Fitting a minibinder to a bacterial replication protein

How can a small protein cover a nonpolar surface while satisfying the polar groups around it? This site on a replication protein from Gammaproteobacteria poses that problem, mixing alanines and methionines with glutamines, lysines and acidic residues.

The target sequence is MMTEVNTQRTVLPISDAAFNNRVAMKQAYSKLSFQKRPTVLLTLTVKEPKGDHGNWLVSDELFIQKANLLLRWINAELYGRKFKKKEAGLTGFGCLEKQANQQPHTHLAITTRLAPKTIKKMKNALYQKIKKINLFEADGVDFQVIGGSDSDFWRVGAYIAKEGRMVTLGPDGII

The 72-residue binder starts as MRRLRDRYRPLPEEITPEVLYSSREVVVLLFHVRAIPRRTGRLRSPLLMLLVPASEAEDAIRNPPATVRRNT

Predicted complex (target, then binder):
């Protein structure tokens, strides 16, 4: 169990193992997406760092905290302020990853069954409320309605599957 | 034996594994964890995805790693 003592540059078989893991994760997320049949793909992106502030990385914890604030506001808009007591609220799964600038980034597949007018209300609430959270890039938010074919679900899963960690959206927010 | 009142964490049997992907080299497991946090009392059912070498998959199913038991 000894940490591998570097014979000064232990080189792992990088491409094969990493490639296999990436394939496996894409297949797993695609199967999950096929099973859960999400209705909306939501993407949240941290603002680009500017000037002297470009060295400050947002932690995953802070990102999740702010995403949950946003989602709480959206849930309140859709289901009322007491949505948790009613056991209502958006559900979903996704992946928390790092972008090239090392800031956290998430794709979240919403699995709640939503009527078309509720989807429109969710989209409107998202774009209104995201402006109130300084952390997020309003132009970097994306809201895609998923078409509902089997290939759509497969593609959404494969798109979500990155080298990040899985997250779950439930009653208490993203975990 | 104590019921849910001892702790808000579930018993080990409330961790339900599912195989999402399997090959000769790797397996991806999805764990459905049922937990009720002590402070809120609301049921939480996080999903935890775990990629393991195929040779380790049966052990991971029988003995979920500590990360899964801690209810991420």
């Amino acid at each position: 169990m000894m940490t591998e003592v570097n014979t000064q540059r232990t080189v792992l078989p990088i491409s094969d193992a990493a490639f296999n893991n990436r394939v496996a994760m894409k297949q797993a997320y695609s199967k999950l997406s096929f099973q859960k049949r999400p209705t909306v793909l939501l993407t949240l992106t941290v603002k680009e760092p500017k000037g002297d502030h470009g060295n400050w990385l947002v932690s995953d914890e802070l990102f999740i905290q702010k995403a949950n604030l946003l989602l709480r506001w959206i849930n309140a808009e859709l289901y009322g302020r007491k949505f948790k007591k009613k056991e209502a609220g958006l559900t979903g799964f996704g992946c928390l990853e790092k972008q090239a600038n090392q800031q956290p980034h998430t794709h979240l597949a919403i699995t709640t069954r939503l009527a078309p007018k509720t989807i429109k209300k969710m989209k409107n609430a998202l774009y209104q409320k995201i402006k109130k959270i300084n952390l997020f890039e309003a132009d970097g938010v994306d809201f895609q309605v998923i078409g509902g074919s089997d290939s759509d679900f497969w593609r959404v899963g494969a798109y979500i599957a990155k080298e990040g960690r899985m997250v779950t959206l439930g009653p208490d927010g993203i975990i | 034996m104590r019921r849910l009142r001892d702790r808000y964490r579930p018993l080990p049997e409330e961790i339900t594994p599912e195989v999402l992907y399997s090959s000769r080299e790797v397996v991806v497991l999805l764990f459905h964890v049922r937990a009720i946090p002590r402070r809120t009392g609301r049921l939480r059912s996080p999903l935890l995805m775990l990629l393991v070498p195929a040779s380790e998959a049966e052990d991971a199913i029988r003995n979920p790693p500590a990360t899964v038991r801690r209810n991420t």

All structures and binding effects here are computed, and none is measured. Each step makes two binder mutations in the parent sequence, the best design so far, and only a favorable pair is carried forward.

What does Val19→Arg/Tyr21→Asp do? It is computed to be strongly unfavorable. Binder Tyr21 lies against target Ala24, Gln27 and Ala28, while Val19 grazes target Lys31. The variant has no reliable pose, perhaps because a charge suits the alanine surface poorly.

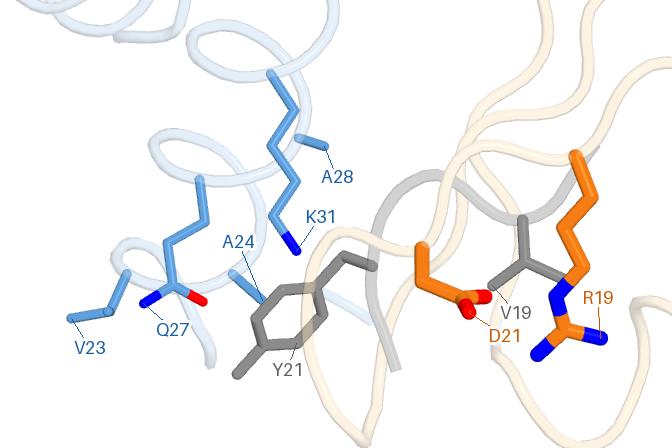
Val19→Arg/Tyr21→Asp near target Ala24, Gln27, Ala28 and Lys31, with old side chains gray, new ones orange and target residues blue. Here and below, any dashes link polar atoms that lie close in one sampled model; the discussion ignores those that don't recur across predictions.

How does Leu20→Gly/Tyr21→Trp fare? The calculation strongly disfavors it, and the binder cannot be placed with confidence. Glycine removes the side chain that covers target Ala28 and Lys31, although the bulkier ring next door may also matter.

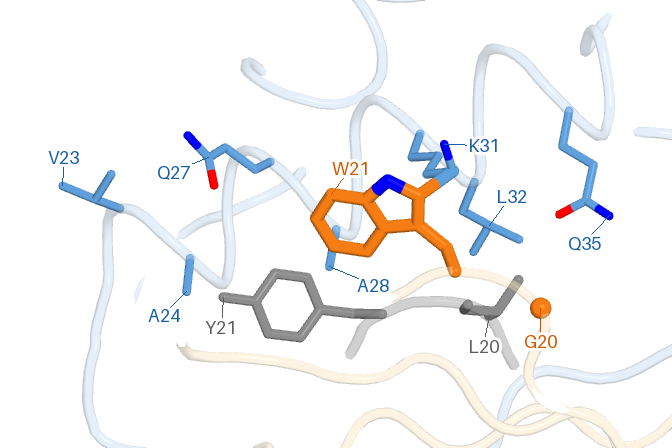
Leu20→Gly/Tyr21→Trp near target Ala24, Gln27, Ala28 and Lys31.

What about Val26→Ser/Arg44→Pro? This pair is computed to be unfavorable. Binder position 26 makes only light contact either way. Arg44 gives up a salt bridge to target Asp172, and in the shifted pose proline rests on target Thr91 and Pro171, apparently a poor exchange.

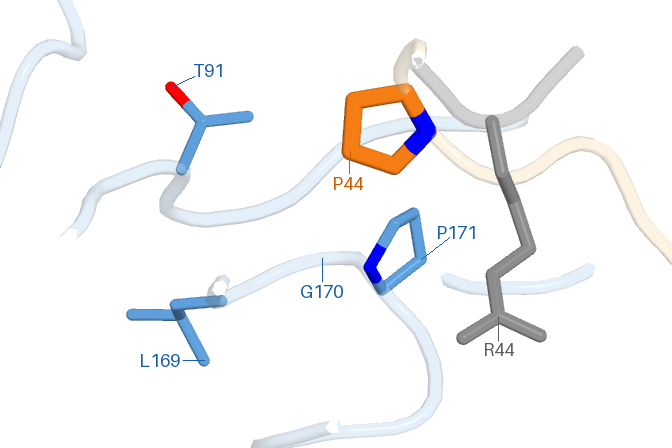
Arg44→Pro near target Thr91 and Pro171, with the old binder overlaid on the new pose.

What follows from Leu20→Glu/Arg42→Phe? The step is strongly disfavored, and no dependable pose emerges. Binder Arg42 has no steady contact in the parent sequence, so the likelier cause is a carboxylate replacing leucine over target Ala28, even with target Lys31 nearby.

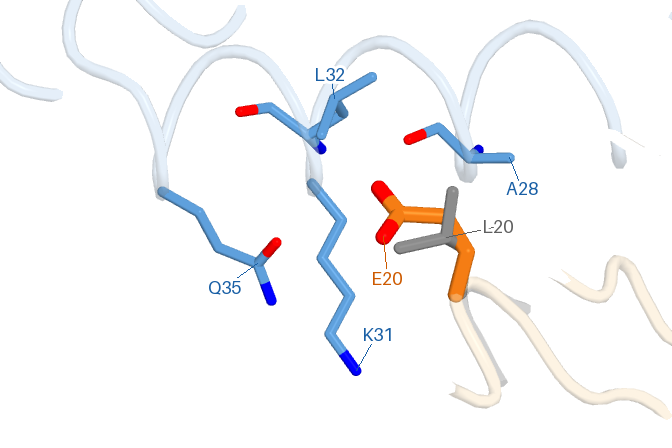
Leu20→Glu, overlaid on the earlier pose, near target Ala28 and Lys31.

How does the calculation treat Leu30→Phe/Arg44→Val? It disfavors the pair. The pose shifts, and the new ring keeps target Met166 while reaching Leu32 and Lys36. Valine, however, only brushes target Asp172, so the lost salt bridge may outweigh the added packing.

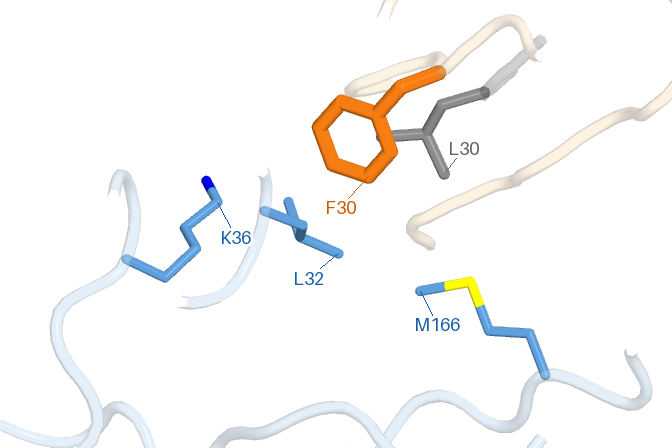
Leu30→Phe near target Leu32, Lys36 and Met166.

What happens with Leu30→Arg/Leu51→Trp? The result is computed to be strongly unfavorable. Binder Leu30 sits on target Met166, and Leu51 on target Asn21 and Met25. Charge at one site or bulk at the other could spoil the fit, but the variant's pose is too uncertain to tell.

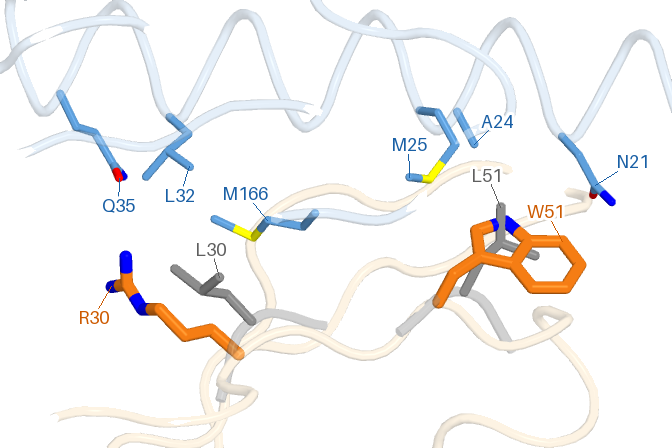
Leu30→Arg/Leu51→Trp, overlaid on the earlier pose, near target Asn21, Met25 and Met166.

And Arg44→Asn/Leu47→Pro? The calculation strongly disfavors it. Binder Leu47 touches target Met166 and forms a backbone hydrogen bond to target Thr168. Proline, which lacks an amide hydrogen, merely rests against that threonine. The pose moves, the salt bridge to target Asp172 disappears, and binder Leu30 leaves target Met166.

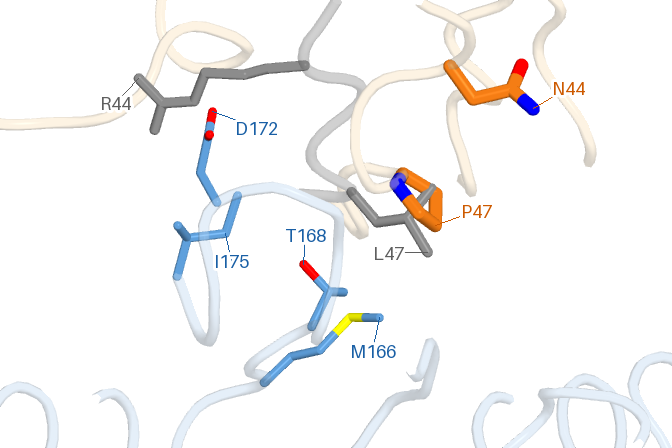
Arg44→Asn/Leu47→Pro near target Met166, Thr168 and Asp172.

Where does Pro46→Ile/Ser55→Arg lead? It is computed to be favorable and becomes the parent sequence. Like the proline, Ile46 lies on target Ile175, while binder position 55, in a helix, has no steady contact before or after. A branched nonpolar residue may suit the strand better, though neither mutation is tested alone.

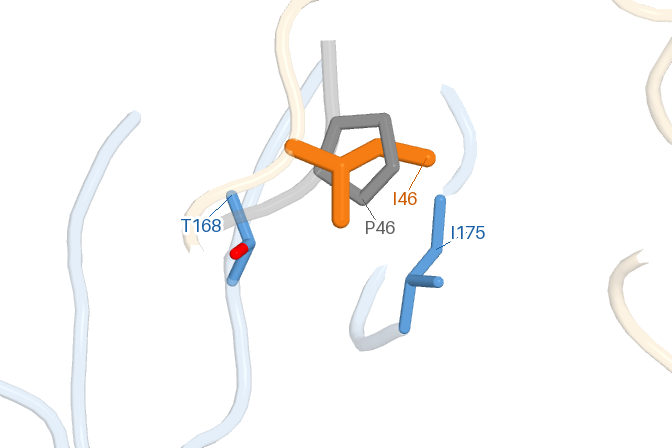
Pro46→Ile near target Thr168 and Ile175.

What does Glu18→Val/Leu30→Tyr bring? It is strongly disfavored by the calculation, with no trustworthy pose. Valine cannot reproduce the glutamate's hydrogen bond to target Gln35, and tyrosine may be too large for the leucine's place on target Met166.

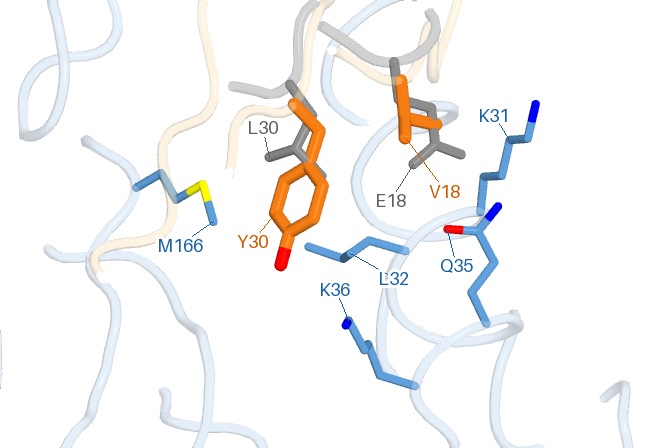
Glu18→Val/Leu30→Tyr near target Gln35 and Met166.

How about Glu18→Thr/Met49→Phe? This step is computed to be strongly unfavorable and leaves the pose unresolved. Binder Met49 nestles among target Met25, Ala28, Tyr29 and Met166, where a rigid ring may not fit. Threonine may also be too short to reach target Gln35.

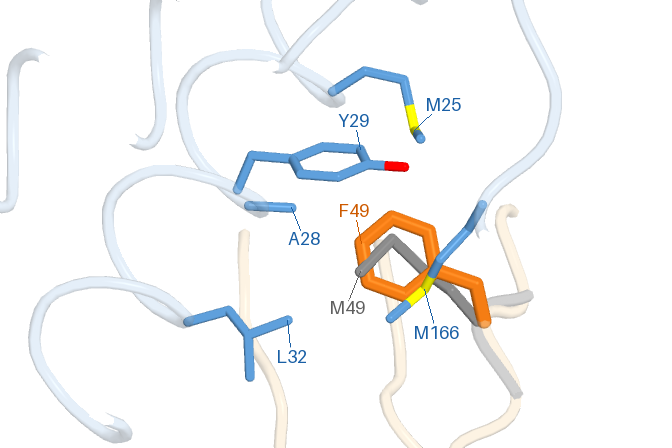
Met49→Phe near target Met25, Ala28, Tyr29 and Met166.

What is the effect of Leu4→Val/Leu47→Ile? The calculation disfavors it. Binder position 4 loses a faint contact with target Ile175, while Ile47 keeps the backbone bond and adds packing on target Leu32 and Lys36. The cost may lie elsewhere: binder Leu30 trades target Met166 for Leu32, binder Tyr8 loses a hydrogen bond to target Asp172, and binder Arg44 loses a salt bridge to target Glu87.

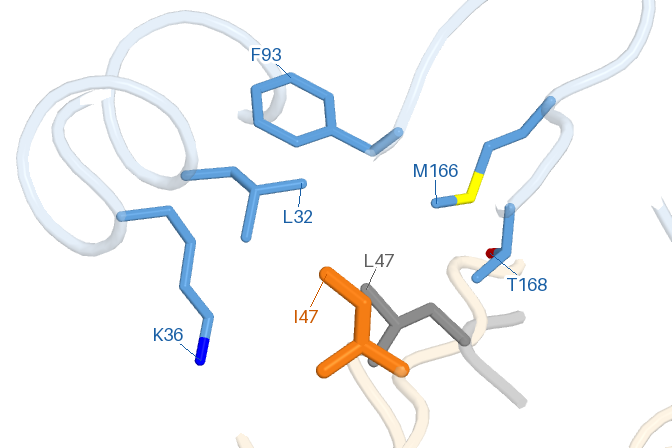
Leu47→Ile near target Leu32, Lys36 and Thr168.

What comes of Tyr21→Ile/Arg69→Leu? The pair is favored by the calculation and joins the parent sequence. Ile21 keeps target Gln27 and Ala28 but releases Ala24, and a backbone hydrogen bond to target Lys31 passes from binder Val19 to Leu20. Binder position 69 makes no steady contact either way, so the contacts do not clearly explain the gain.

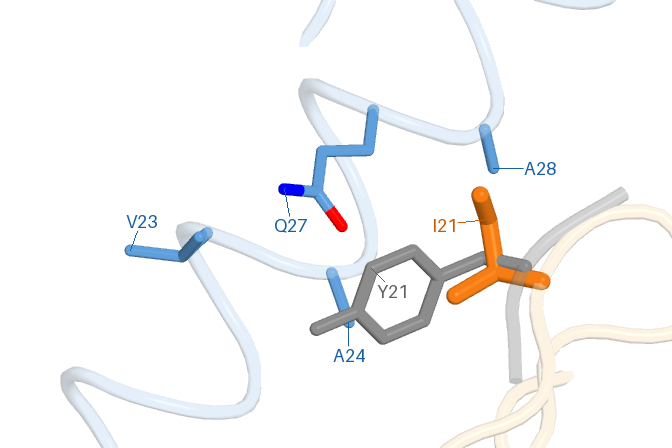
Tyr21→Ile near target Ala24, Gln27 and Ala28.

How does Arg7→Lys/Leu51→Phe compare? It is computed to be strongly unfavorable. Binder position 7 loses only a glancing contact with target Ile175. Phe51 meets target Ala24 and Met25 in a shifted pose, while binder Val28 and Met49 both lose that methionine, suggesting that the ring displaces its neighbors.

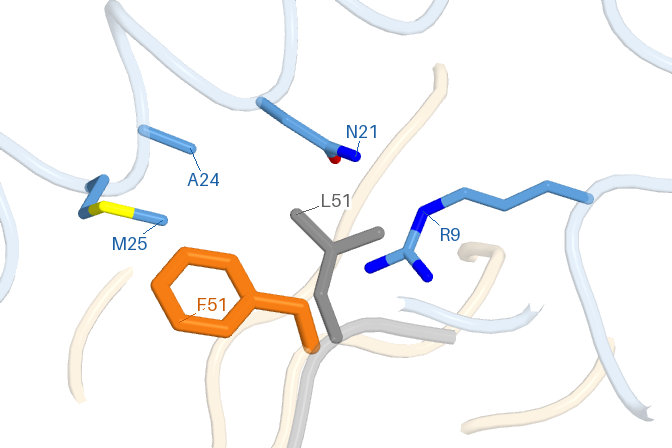
Leu51→Phe near target Asn21, Ala24 and Met25.

What if the mutations are Glu18→Arg/Ile46→Glu? The calculation strongly disfavors them and finds no convincing pose. One reverses the charge of the residue bonded to target Gln35, and the other puts an acid where isoleucine covers target Ile175. Either could be responsible.

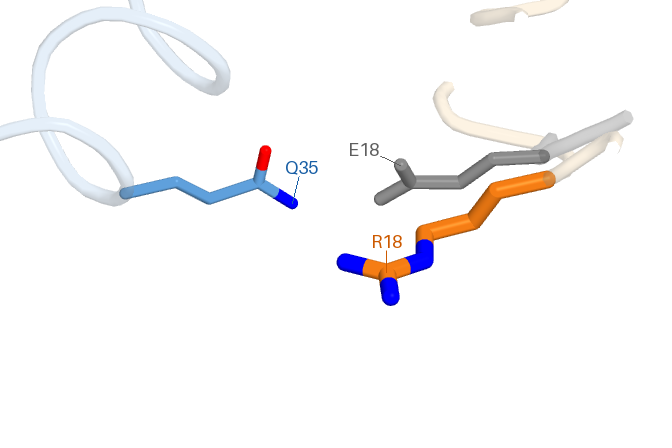
Glu18→Arg, overlaid on the earlier pose, near target Gln35.

How does Arg44→Ala/Leu48→Val turn out? It is computed to be unfavorable. Binder position 48 grazes target Met166 either way. Alanine gives up the arginine's packing and salt bridge at target Asp172, and binder Tyr8 loses its bond there too. New packing by binder Met1, Pro37 and Leu47 apparently fails to compensate.

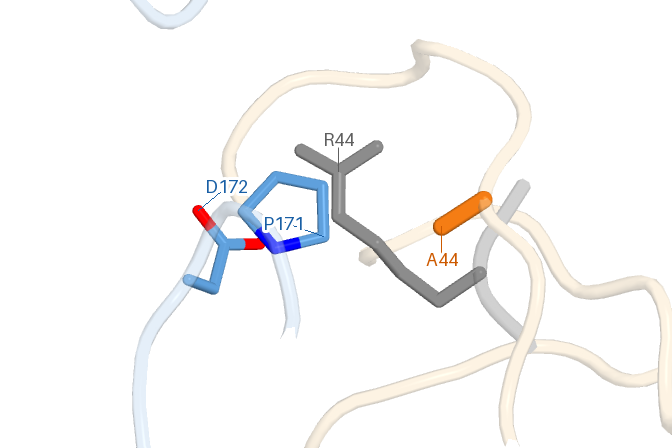
Arg44→Ala near target Pro171 and Asp172.

And Leu20→Ser/Leu48→Ala? This pair is strongly disfavored, and its placement is uncertain. Binder Leu48 hardly meets the target, so the more plausible cause is a small polar serine replacing the leucine against target Ala28 and Lys31.

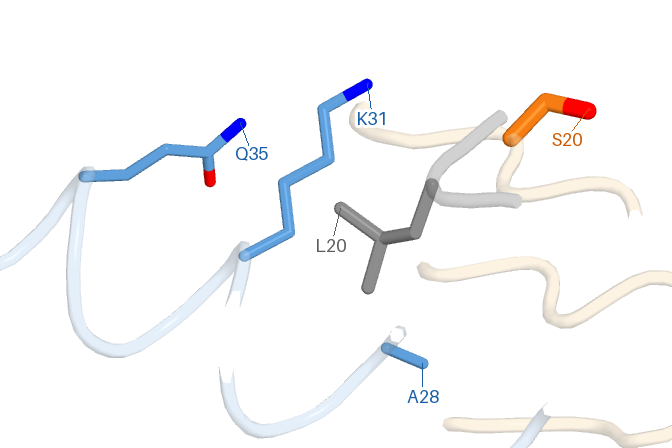
Leu20→Ser, overlaid on the earlier pose, near target Ala28 and Lys31.

What does Glu18→Tyr/Pro37→Arg do? It is computed to be strongly unfavorable, without a reliable pose. Binder Pro37 only skims target Asp172. Arginine could in principle pair with that acid, but losing the glutamate's hydrogen bond to target Gln35 may matter more.

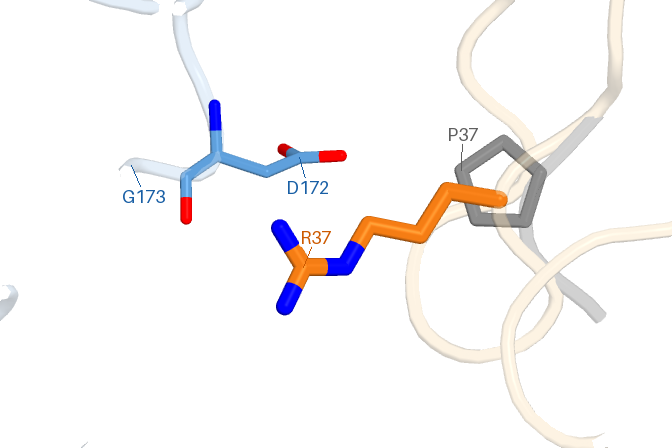
Pro37→Arg, overlaid on the earlier pose, near target Asp172 and Gly173.

What happens with Ile21→Tyr/Pro37→Asn? The calculation favors it, and both mutations are kept. The restored tyrosine lies on target Ala24 and Gln27, and binder Leu20 loses its backbone bond to target Lys31. Asn37 turns a faint contact with target Asp172 into a hydrogen bond, a plausible but unisolated source of the gain.

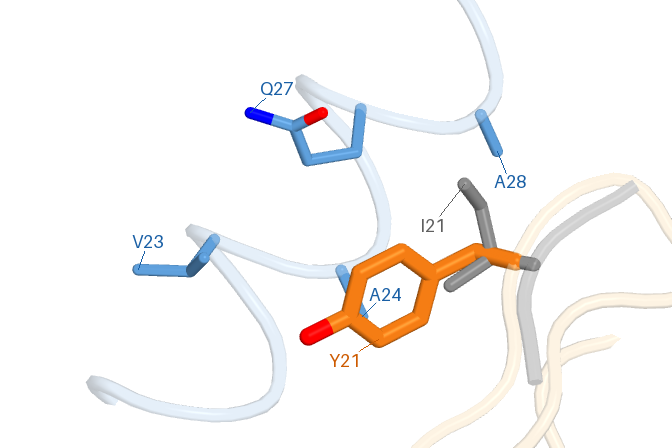
Ile21→Tyr near target Ala24, Gln27 and Ala28.

The best design overall carries Pro37→Asn/Pro46→Ile/Ser55→Arg/Arg69→Leu. It is strongly favored over the start, and its interface is predicted with confidence.

Its sequence is MRRLRDRYRPLPEEITPEVLYSSREVVVLLFHVRAINRRTGRLRSILLMLLVPAREAEDAIRNPPATVLRNT

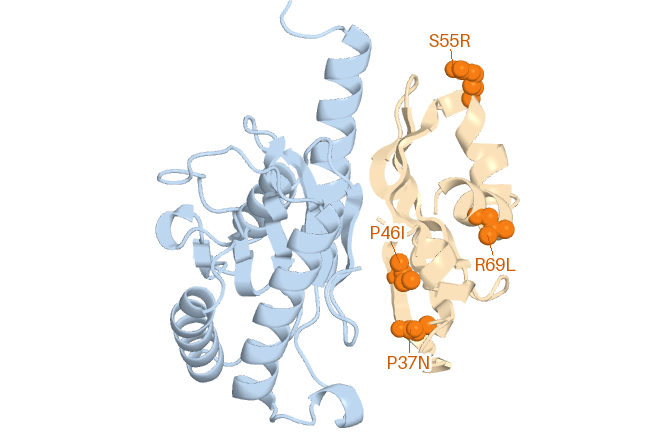
The final complex, with the target pale blue, the binder pale orange and side chains that differ from the start as orange spheres.

What, then, does this target want? The predictions favor a nonpolar center of moderately sized side chains, with binder Leu20, Val28, Leu30, Met49 and Leu51 covering the surface around target Met25, Ala28 and Met166. Binder position 21 accepts tyrosine or isoleucine, and isoleucine at 46 suits target Ile175.

Around that center, they favor specific polar partners: binder Glu18 for target Gln35, the backbone of binder Leu47 for target Thr168, binder Tyr8, Asn37 and Arg44 for target Asp172, and binder Arg42 and Arg44 for target Glu87. They disfavor designs that put charges on the nonpolar face, aromatic rings at 30, 49 or 51, or proline at 47, and designs that replace Glu18, Leu20 or Arg44. Because the mutations come in pairs, each single-position preference remains an inference.